# Reading the interface of a minibinder against a MoaD/ThiS family protein

The starting design is a helical minibinder of 64 residues. It lays its second and fourth helices across the strands and neighboring loops of its target, a bacterial MoaD/ThiS family protein. All structures and binding effects described here come from computation, not from experiment.

Target sequence: MLIETIMITVNVSLYGSLARFGGGKHVAQTDVKVIPGSGKHELLQLLGIPEAERGYLFINAVLCEVPGISTNANELFNDGDHVGIFSVDRLYPYQYRDGLPISAGLKETLDKLGAMHHSYQKN

Starting binder sequence: MDLAELYRNEKDEKKRQDYMREILDRVMRAEADDLKDLVDIAKKSGSPSIATFSYNRIYDLKNQ

The two are predicted to dock like this:
């Protein structure tokens, strides 16, 4: 009970078909209250967003998740953080290779999978 | 010089990523009154990724 007096607010924007999880058609914005120590994985579960529909996920405009790839990293929220979540049909695969700012956790995952291939690569 | 032009003209990769983060933040927070700004961002940045994000946002805002 005492820990419930300390909640943080995450400003969530849902784009495309994901807007329905926030009551919108193509765009929804909603504030979500979470306990300290909550991260992106808890948020996705709380919103009920299926993994198959989750496209790019940004925290404060830093890319943290991409479609078709699950990361183990769980970037934790601070009060007032903004999360933008696109449906899989809004962006093309591998678009993140065009110099987007990405989180350390996503970079590690993409490096392990060889998915950070730049145009400089030799065959 | 506006943010999209700063990004387009910046040669230092770390600074370019900082500008791109700021542009993406603006694009993601955009509302219906910002459609002209989104078009300008898409046209001026020189980045296909920024343009794709901006045009997707424009479509969604026009059809929300």
């Amino acid at each position: 009970m005492l820990i419930e007096t300390i909640m943080i607010t995450v400003n969530v924007s849902l784009y495309g078909s994901l807007a329905r999880f926030g009551g919108g058609k193509h765009v929804a914005q909603t504030d979500v209250k979470v306990i300290p120590g909550s991260g992106k994985h808890e948020l996705l579960q709380l919103l009920g967003i299926p993994e198959a529909e989750r496209g790019y996920l940004f925290i404060n405009a830093v890319l943290c998740e991409v479609p078709g790839i699950s990361t183990n990293a769980n970037e934790l929220f601070n009060d007032g953080d903004h999360v933008g979540i696109f449906s899989v049909d809004r962006l093309y695969p591998y678009q993140y290779r065009d110099g987007l700012p990405i989180s350390a956790g996503l970079k590690e995952t993409l490096d392990k999978l060889g998915a950070m291939h730049h145009s400089y690569q030799k065959n | 010089m506006d943010l999209a032009e700063l990004y387009r003209n910046e040669k230092d990769e770390k600074k370019r990523q900082d500008y791109m983060r700021e542009i993406l933040d603006r694009v993601m927070r955009a509302e219906a009154d910002d459609l002209k700004d989104l078009v300008d961002i898409a046209k001026k940045s020189g980045s296909p990724s920024i343009a794709t994000f901006s045009y997707n946002r424009i479509y969604d805002l026009k059809n929300q």

On binder helix 2, Met20, Arg21 and Leu24 gather around target Pro101, while Met28 lies against target Tyr15, Phe58 and Phe86. From helix 4, Phe53 reaches into the same aromatic patch, and Asp60 forms a salt bridge with target Arg90. Each variant is compared with its parent, the best design up to that point.

## Helix 4 and the aromatic patch

The first mutation is Y59G, and predicted binding is much weaker. Binder Tyr59 only grazes target His26 and Arg90, yet with glycine there, binder residues 28, 56 and 60 each lose a contact. Glycine favors helices poorly and leaves a gap, so the loss may reflect poorer support for the interface.

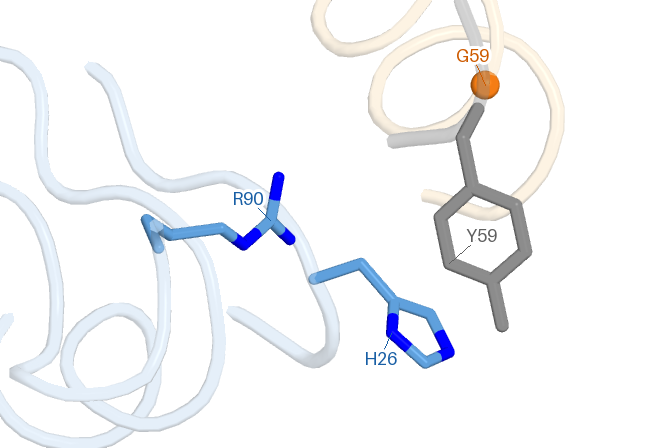
Y59G near target His26 and Arg90, with the old side chain in gray, the new one in orange and target residues in blue. The close-ups each come from a single predicted structure, whose polar contacts are dashed; only those that persist from model to model count as bonds in the text.

D60L also weakens predicted binding greatly. Binder Asp60 touches target His26 and pairs with the positive charge of Arg90, whereas the leucine variant cannot be placed reliably. Leucine has no charge to offer, which plausibly explains the loss.

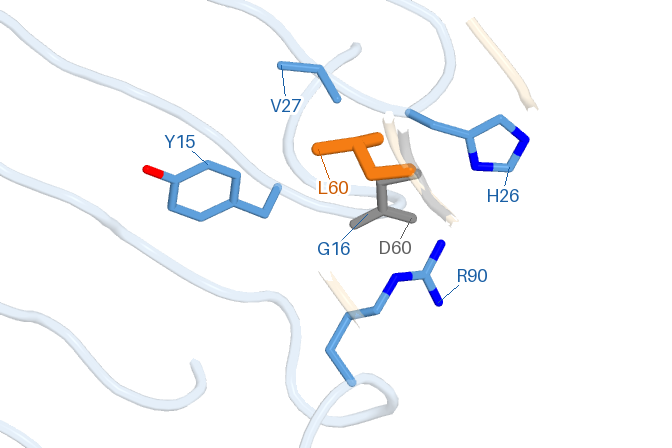
D60L, overlaid on the parent's pose, near target His26 and Arg90.

With F53L and R57K together, predicted binding is far weaker. Binder Leu53 keeps target Phe58 and Phe86 and gains Pro93, but loses Tyr56, Leu91 and Leu100. Binder Lys57 hydrogen-bonds to target Tyr15 but gives up Phe86. Thinner coverage of the aromatic patch is a likely cause, though either mutation could be responsible.

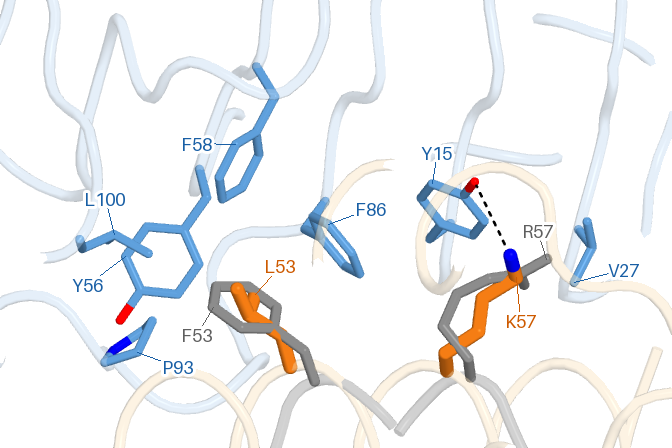
F53L and R57K near target Tyr15, Tyr56, Phe58 and Phe86.

Combining R21V, F53Q and D60Q gives much weaker predicted binding and no dependable placement. The binder loses the arginine that hydrogen-bonds to the backbone of target Asn60, the ring in the aromatic patch and the charge opposite target Arg90. Their separate costs cannot be read from this variant.

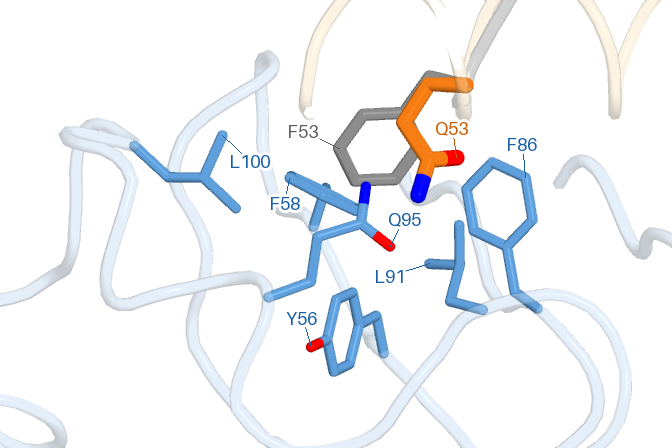
F53Q, overlaid on the parent's pose, near target Tyr56, Phe58 and Phe86.

## Helix 2 and the two ends of the interface

For M20I, predicted binding falls sharply. Binder Met20 lies along target Gly99, Leu100 and Pro101, while the isoleucine variant has no clear binding mode. Both side chains are hydrophobic, so shape probably matters: methionine is long and flexible, and isoleucine branches close to the backbone.

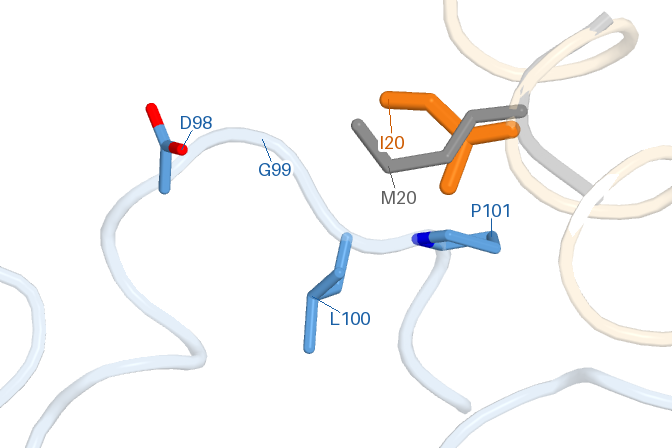
M20I, overlaid on the parent's pose, beside target Gly99, Leu100 and Pro101.

The next variant carries L24I, M28Q and R57V, and predicted binding is stronger. Binder residue 24 trades target Pro101 for Phe58 and Ala61. Binder Gln28 hydrogen-bonds to target His82 and makes backbone hydrogen bonds with Ser13, Tyr15 and Gln29. Binder Val57 keeps arginine's contacts with target Tyr15 and Phe86, perhaps more comfortably because it brings no charge to a largely nonpolar surface. The gain belongs to the three mutations as a set, and all pass into the new parent.

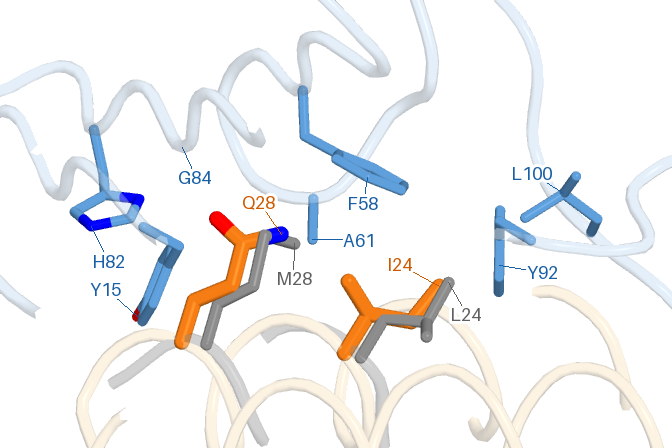
M28Q and L24I near target Tyr15, Phe58, Ala61 and His82.

Pairing R21M with D60Y makes predicted binding far weaker, leaving the complex unresolved. In the parent, binder Asp60 hydrogen-bonds to the backbone of target Gly16 as well as pairing with Arg90. Tyrosine is bulky and uncharged, and methionine cannot supply binder Arg21's hydrogen bond, so polar anchors are probably lost on both helices.

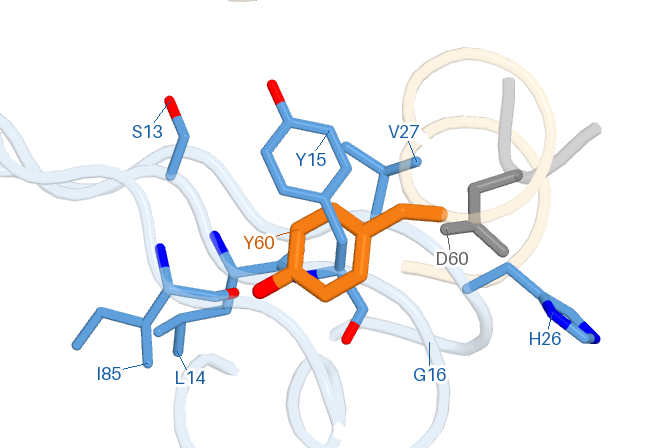
D60Y, overlaid on the parent's pose, near target Tyr15, Gly16 and His26.

Predicted binding is much weaker with Q17I, M20H and G46R, and the variant's position is uncertain. In the parent, binder Gln17 touches target Pro101, Met20 spans target Asp98 through Pro101, and Gly46 has no lasting contact. A polar ring may fit this loop poorly, as the earlier isoleucine apparently does, but the other mutations could contribute.

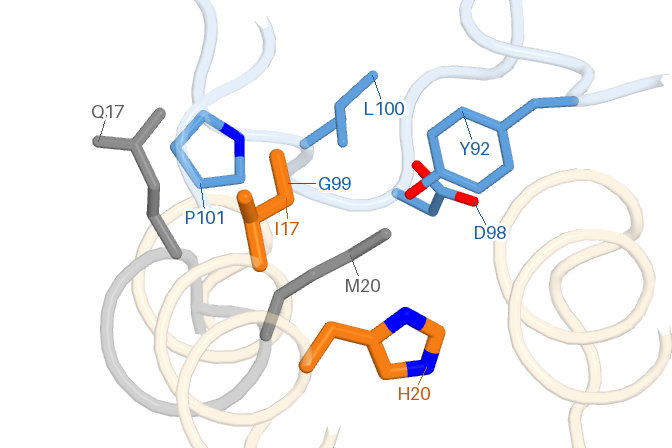
M20H and Q17I, overlaid on the parent's pose, beside target Asp98 through Pro101.

At the binder's C terminus, L61Q with Q64R weakens predicted binding substantially. Both original residues touch target Val27, and neither replacement holds a contact. The binder shifts, and its Tyr7 and Met20 lose contacts with the distant loop around target Asp98. Nonpolar contact at Val27 may therefore help position the whole binder.

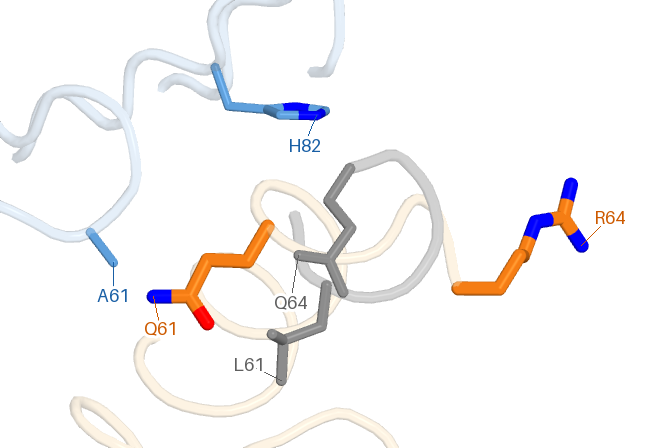
Q64R and L61Q, with the parent overlaid on the new pose and target Ala61 and His82 drawn.

## The central strands and the Arg90 to Asp98 loop

Q28M and N56Y together yield stronger predicted binding. Binder residue 28 returns to methionine, touching target Phe58, Gly84 and Phe86. It keeps backbone hydrogen bonds with target Ser13 and Tyr15, so these do not require glutamine. Where binder Asn56 touches only target Arg90, tyrosine also reaches Phe86 and Leu91 and hydrogen-bonds to the Leu91 backbone. A ring with a polar tip seems suited to this mixed surface, although its effect is not isolated. Both mutations are kept.

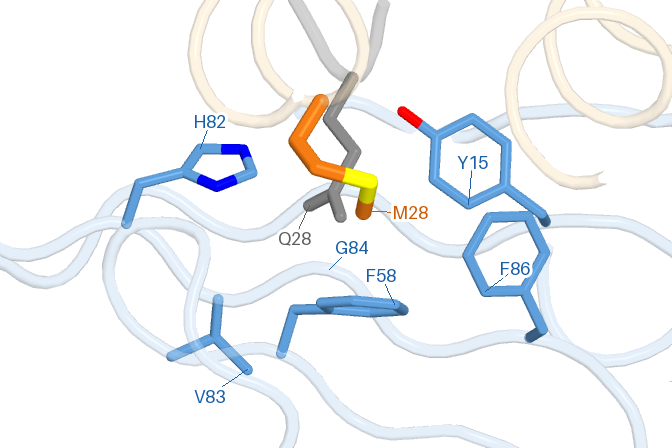
Q28M among target Tyr15, Phe58, His82, Gly84 and Phe86.

S47Y leaves predicted binding far weaker, with no trustworthy pose. Binder Ser47, in the loop before helix 4, hydrogen-bonds to target Asp98. Tyrosine has a hydroxyl too, but holds it much farther out, probably missing that partner or crowding the loop.

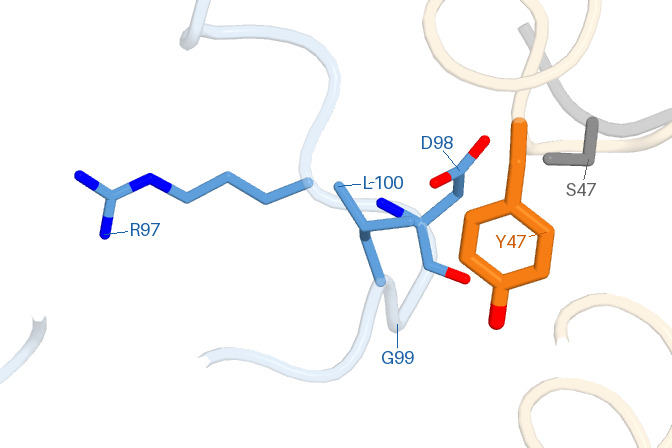
S47Y, overlaid on the parent's pose, beside target Arg97, Asp98 and Gly99.

When M28N is combined with Y56L, predicted binding drops steeply and no convincing complex emerges. Asparagine is short and polar for the site binder Met28 fills beside target Phe58, and leucine cannot make tyrosine's hydrogen bond to target Leu91. Either change could be costly.

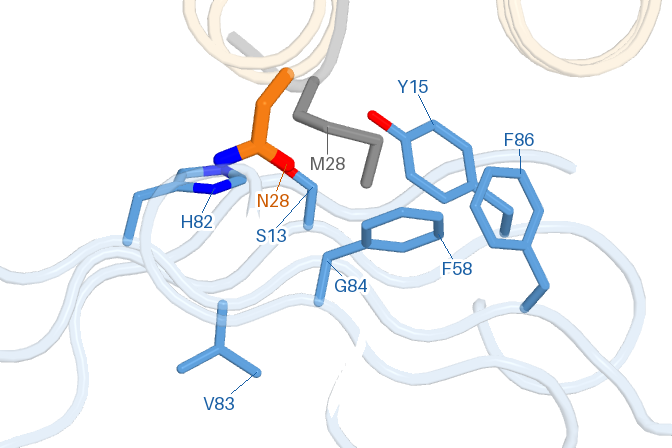
M28N, overlaid on the parent's pose, near target Tyr15, Phe58 and Phe86.

Much weaker predicted binding follows F53M with N63S, again without a settled pose. Binder Phe53 sits among target Tyr56, Phe58, Phe86 and Tyr92, and binder Asn63 touches target His26. Leucine, glutamine and methionine at position 53 all occur in weaker variants, suggesting a need for the ring, though each comes with other mutations.

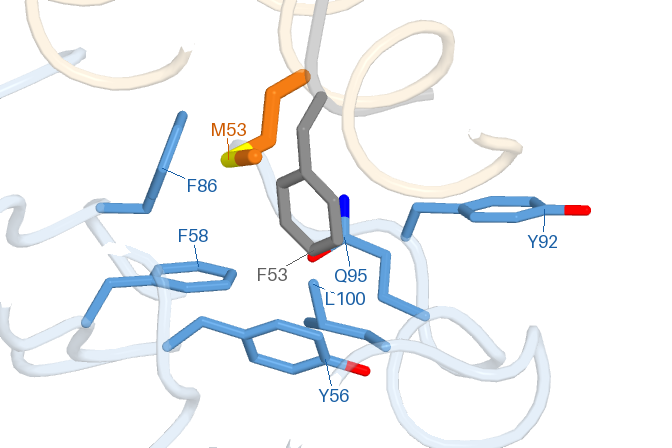
F53M near target Tyr56, Phe58, Phe86 and Tyr92.

With V57T, predicted binding is weaker. Binder Thr57 keeps target Tyr15 but loses Phe86, and contacts regained by binder Arg21 do not compensate. Threonine is nearly valine's shape, which points to a preference for a methyl over a hydroxyl here.

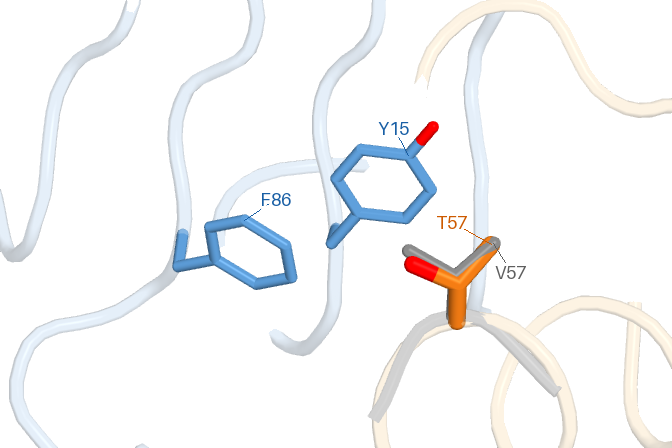
V57T beside target Tyr15 and Phe86.

The combination R21M, P48I and T52W is predicted to bind far more weakly and has no well-defined placement. In the parent, binder Arg21 touches target Pro101, Pro48 meets target Tyr96 and Asp98, and Thr52 rests against target Tyr92. Tryptophan may crowd that loop, and losing proline may alter the start of helix 4, but the causes cannot be separated.

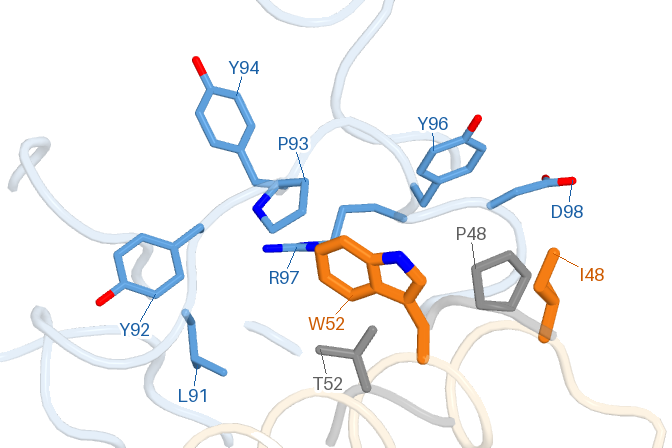
T52W and P48I beside the target loop from Leu91 to Asp98.

## Around Pro101 and Tyr15

I24L restores the binder's original leucine, and predicted binding is stronger. Ile24 contacts target Phe58, Ala61 and Leu100, while leucine only brushes the last two, so direct contact does not explain the gain. Nearby, binder Gln17 regains target Pro101, and Arg21 recovers target Val62 and its hydrogen bond to the Asn60 backbone. Leucine may let helix 2 settle better. This variant becomes the parent.

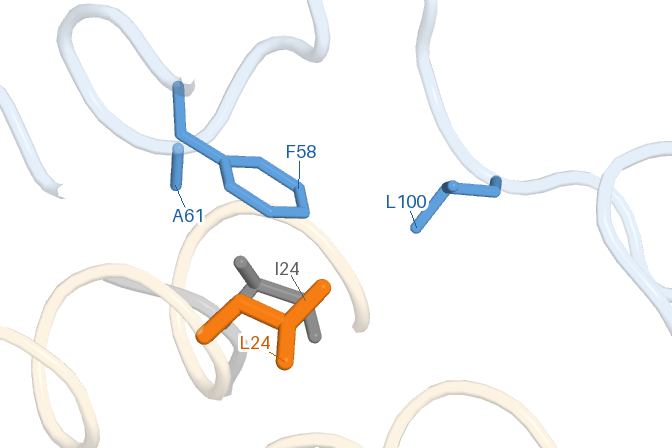
I24L near target Phe58, Ala61 and Leu100.

Introducing Q17F and L61F makes predicted binding much weaker and the pose unreliable. Binder Gln17 hydrogen-bonds to the backbone of target Gly99, which phenylalanine's side chain cannot do. Binder Leu61 only just reaches target Val27, and a ring there may disturb the fit rather than extend it.

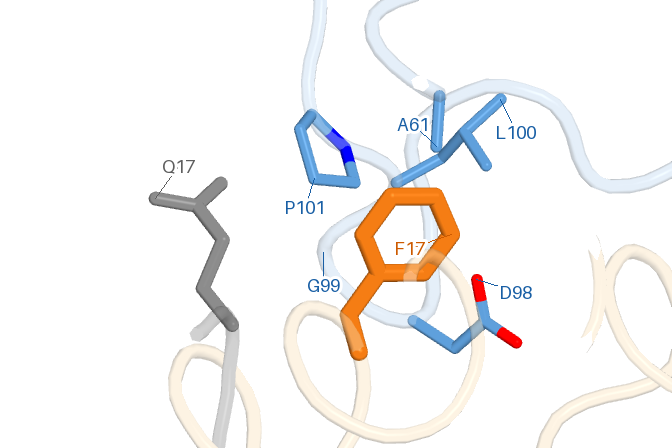
Q17F, overlaid on the parent's pose, near target Gly99, Leu100 and Pro101.

For V57A, predicted binding is weaker. Like threonine, alanine keeps target Tyr15 and loses Phe86, and binder Thr52 also loses target Tyr92. Position 57 appears to need enough nonpolar bulk to reach both Tyr15 and Phe86.

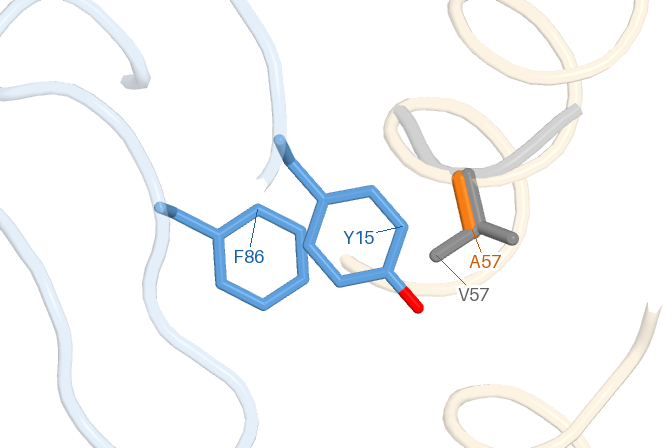
V57A beside target Tyr15 and Phe86.

## What the target asks of a binder

The best design overall is the I24L variant, with a confidently modelled interface and far stronger predicted binding than the start. Because positions 24 and 28 have reverted, it differs from the start only by N56Y and R57V.

Final binder sequence: MDLAELYRNEKDEKKRQDYMREILDRVMRAEADDLKDLVDIAKKSGSPSIATFSYYVIYDLKNQ

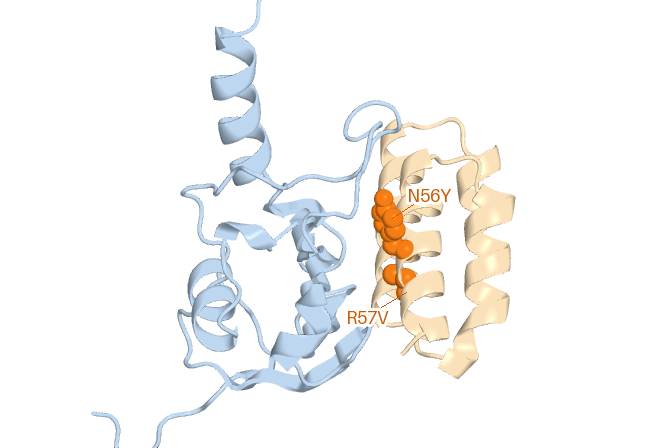
The final complex, with the target in pale blue, the binder in pale orange and side chains that differ from the start as orange spheres.

The predictions favor a nonpolar center over target Tyr15, Phe58 and Phe86. The binder supplies it with methionine at 28, phenylalanine at 53, valine at 57 and tyrosine at 56, whose hydroxyl can also reach the target backbone. Beside the target's Pro101 loop, they favor flexible Met20, with leucine rather than isoleucine at binder position 24.

Around this center, the favored designs keep well-placed polar groups: binder Ser47 for target Asp98, Asp60 for target Arg90, and Gln17 and Arg21 for the target backbone at Gly99 and Asn60. The evidence for positions 17, 21, 28, 53 and 56 comes only from combined mutations and is less certain.

The predictions argue against removing the binder's charge at 60, putting a bulky ring at 47 or isoleucine at 20, and replacing Val57 with alanine or threonine. They also advise care with lightly contacting residues, since binder Tyr59 and the C-terminal residues near target Val27 appear to steady the rest of the interface.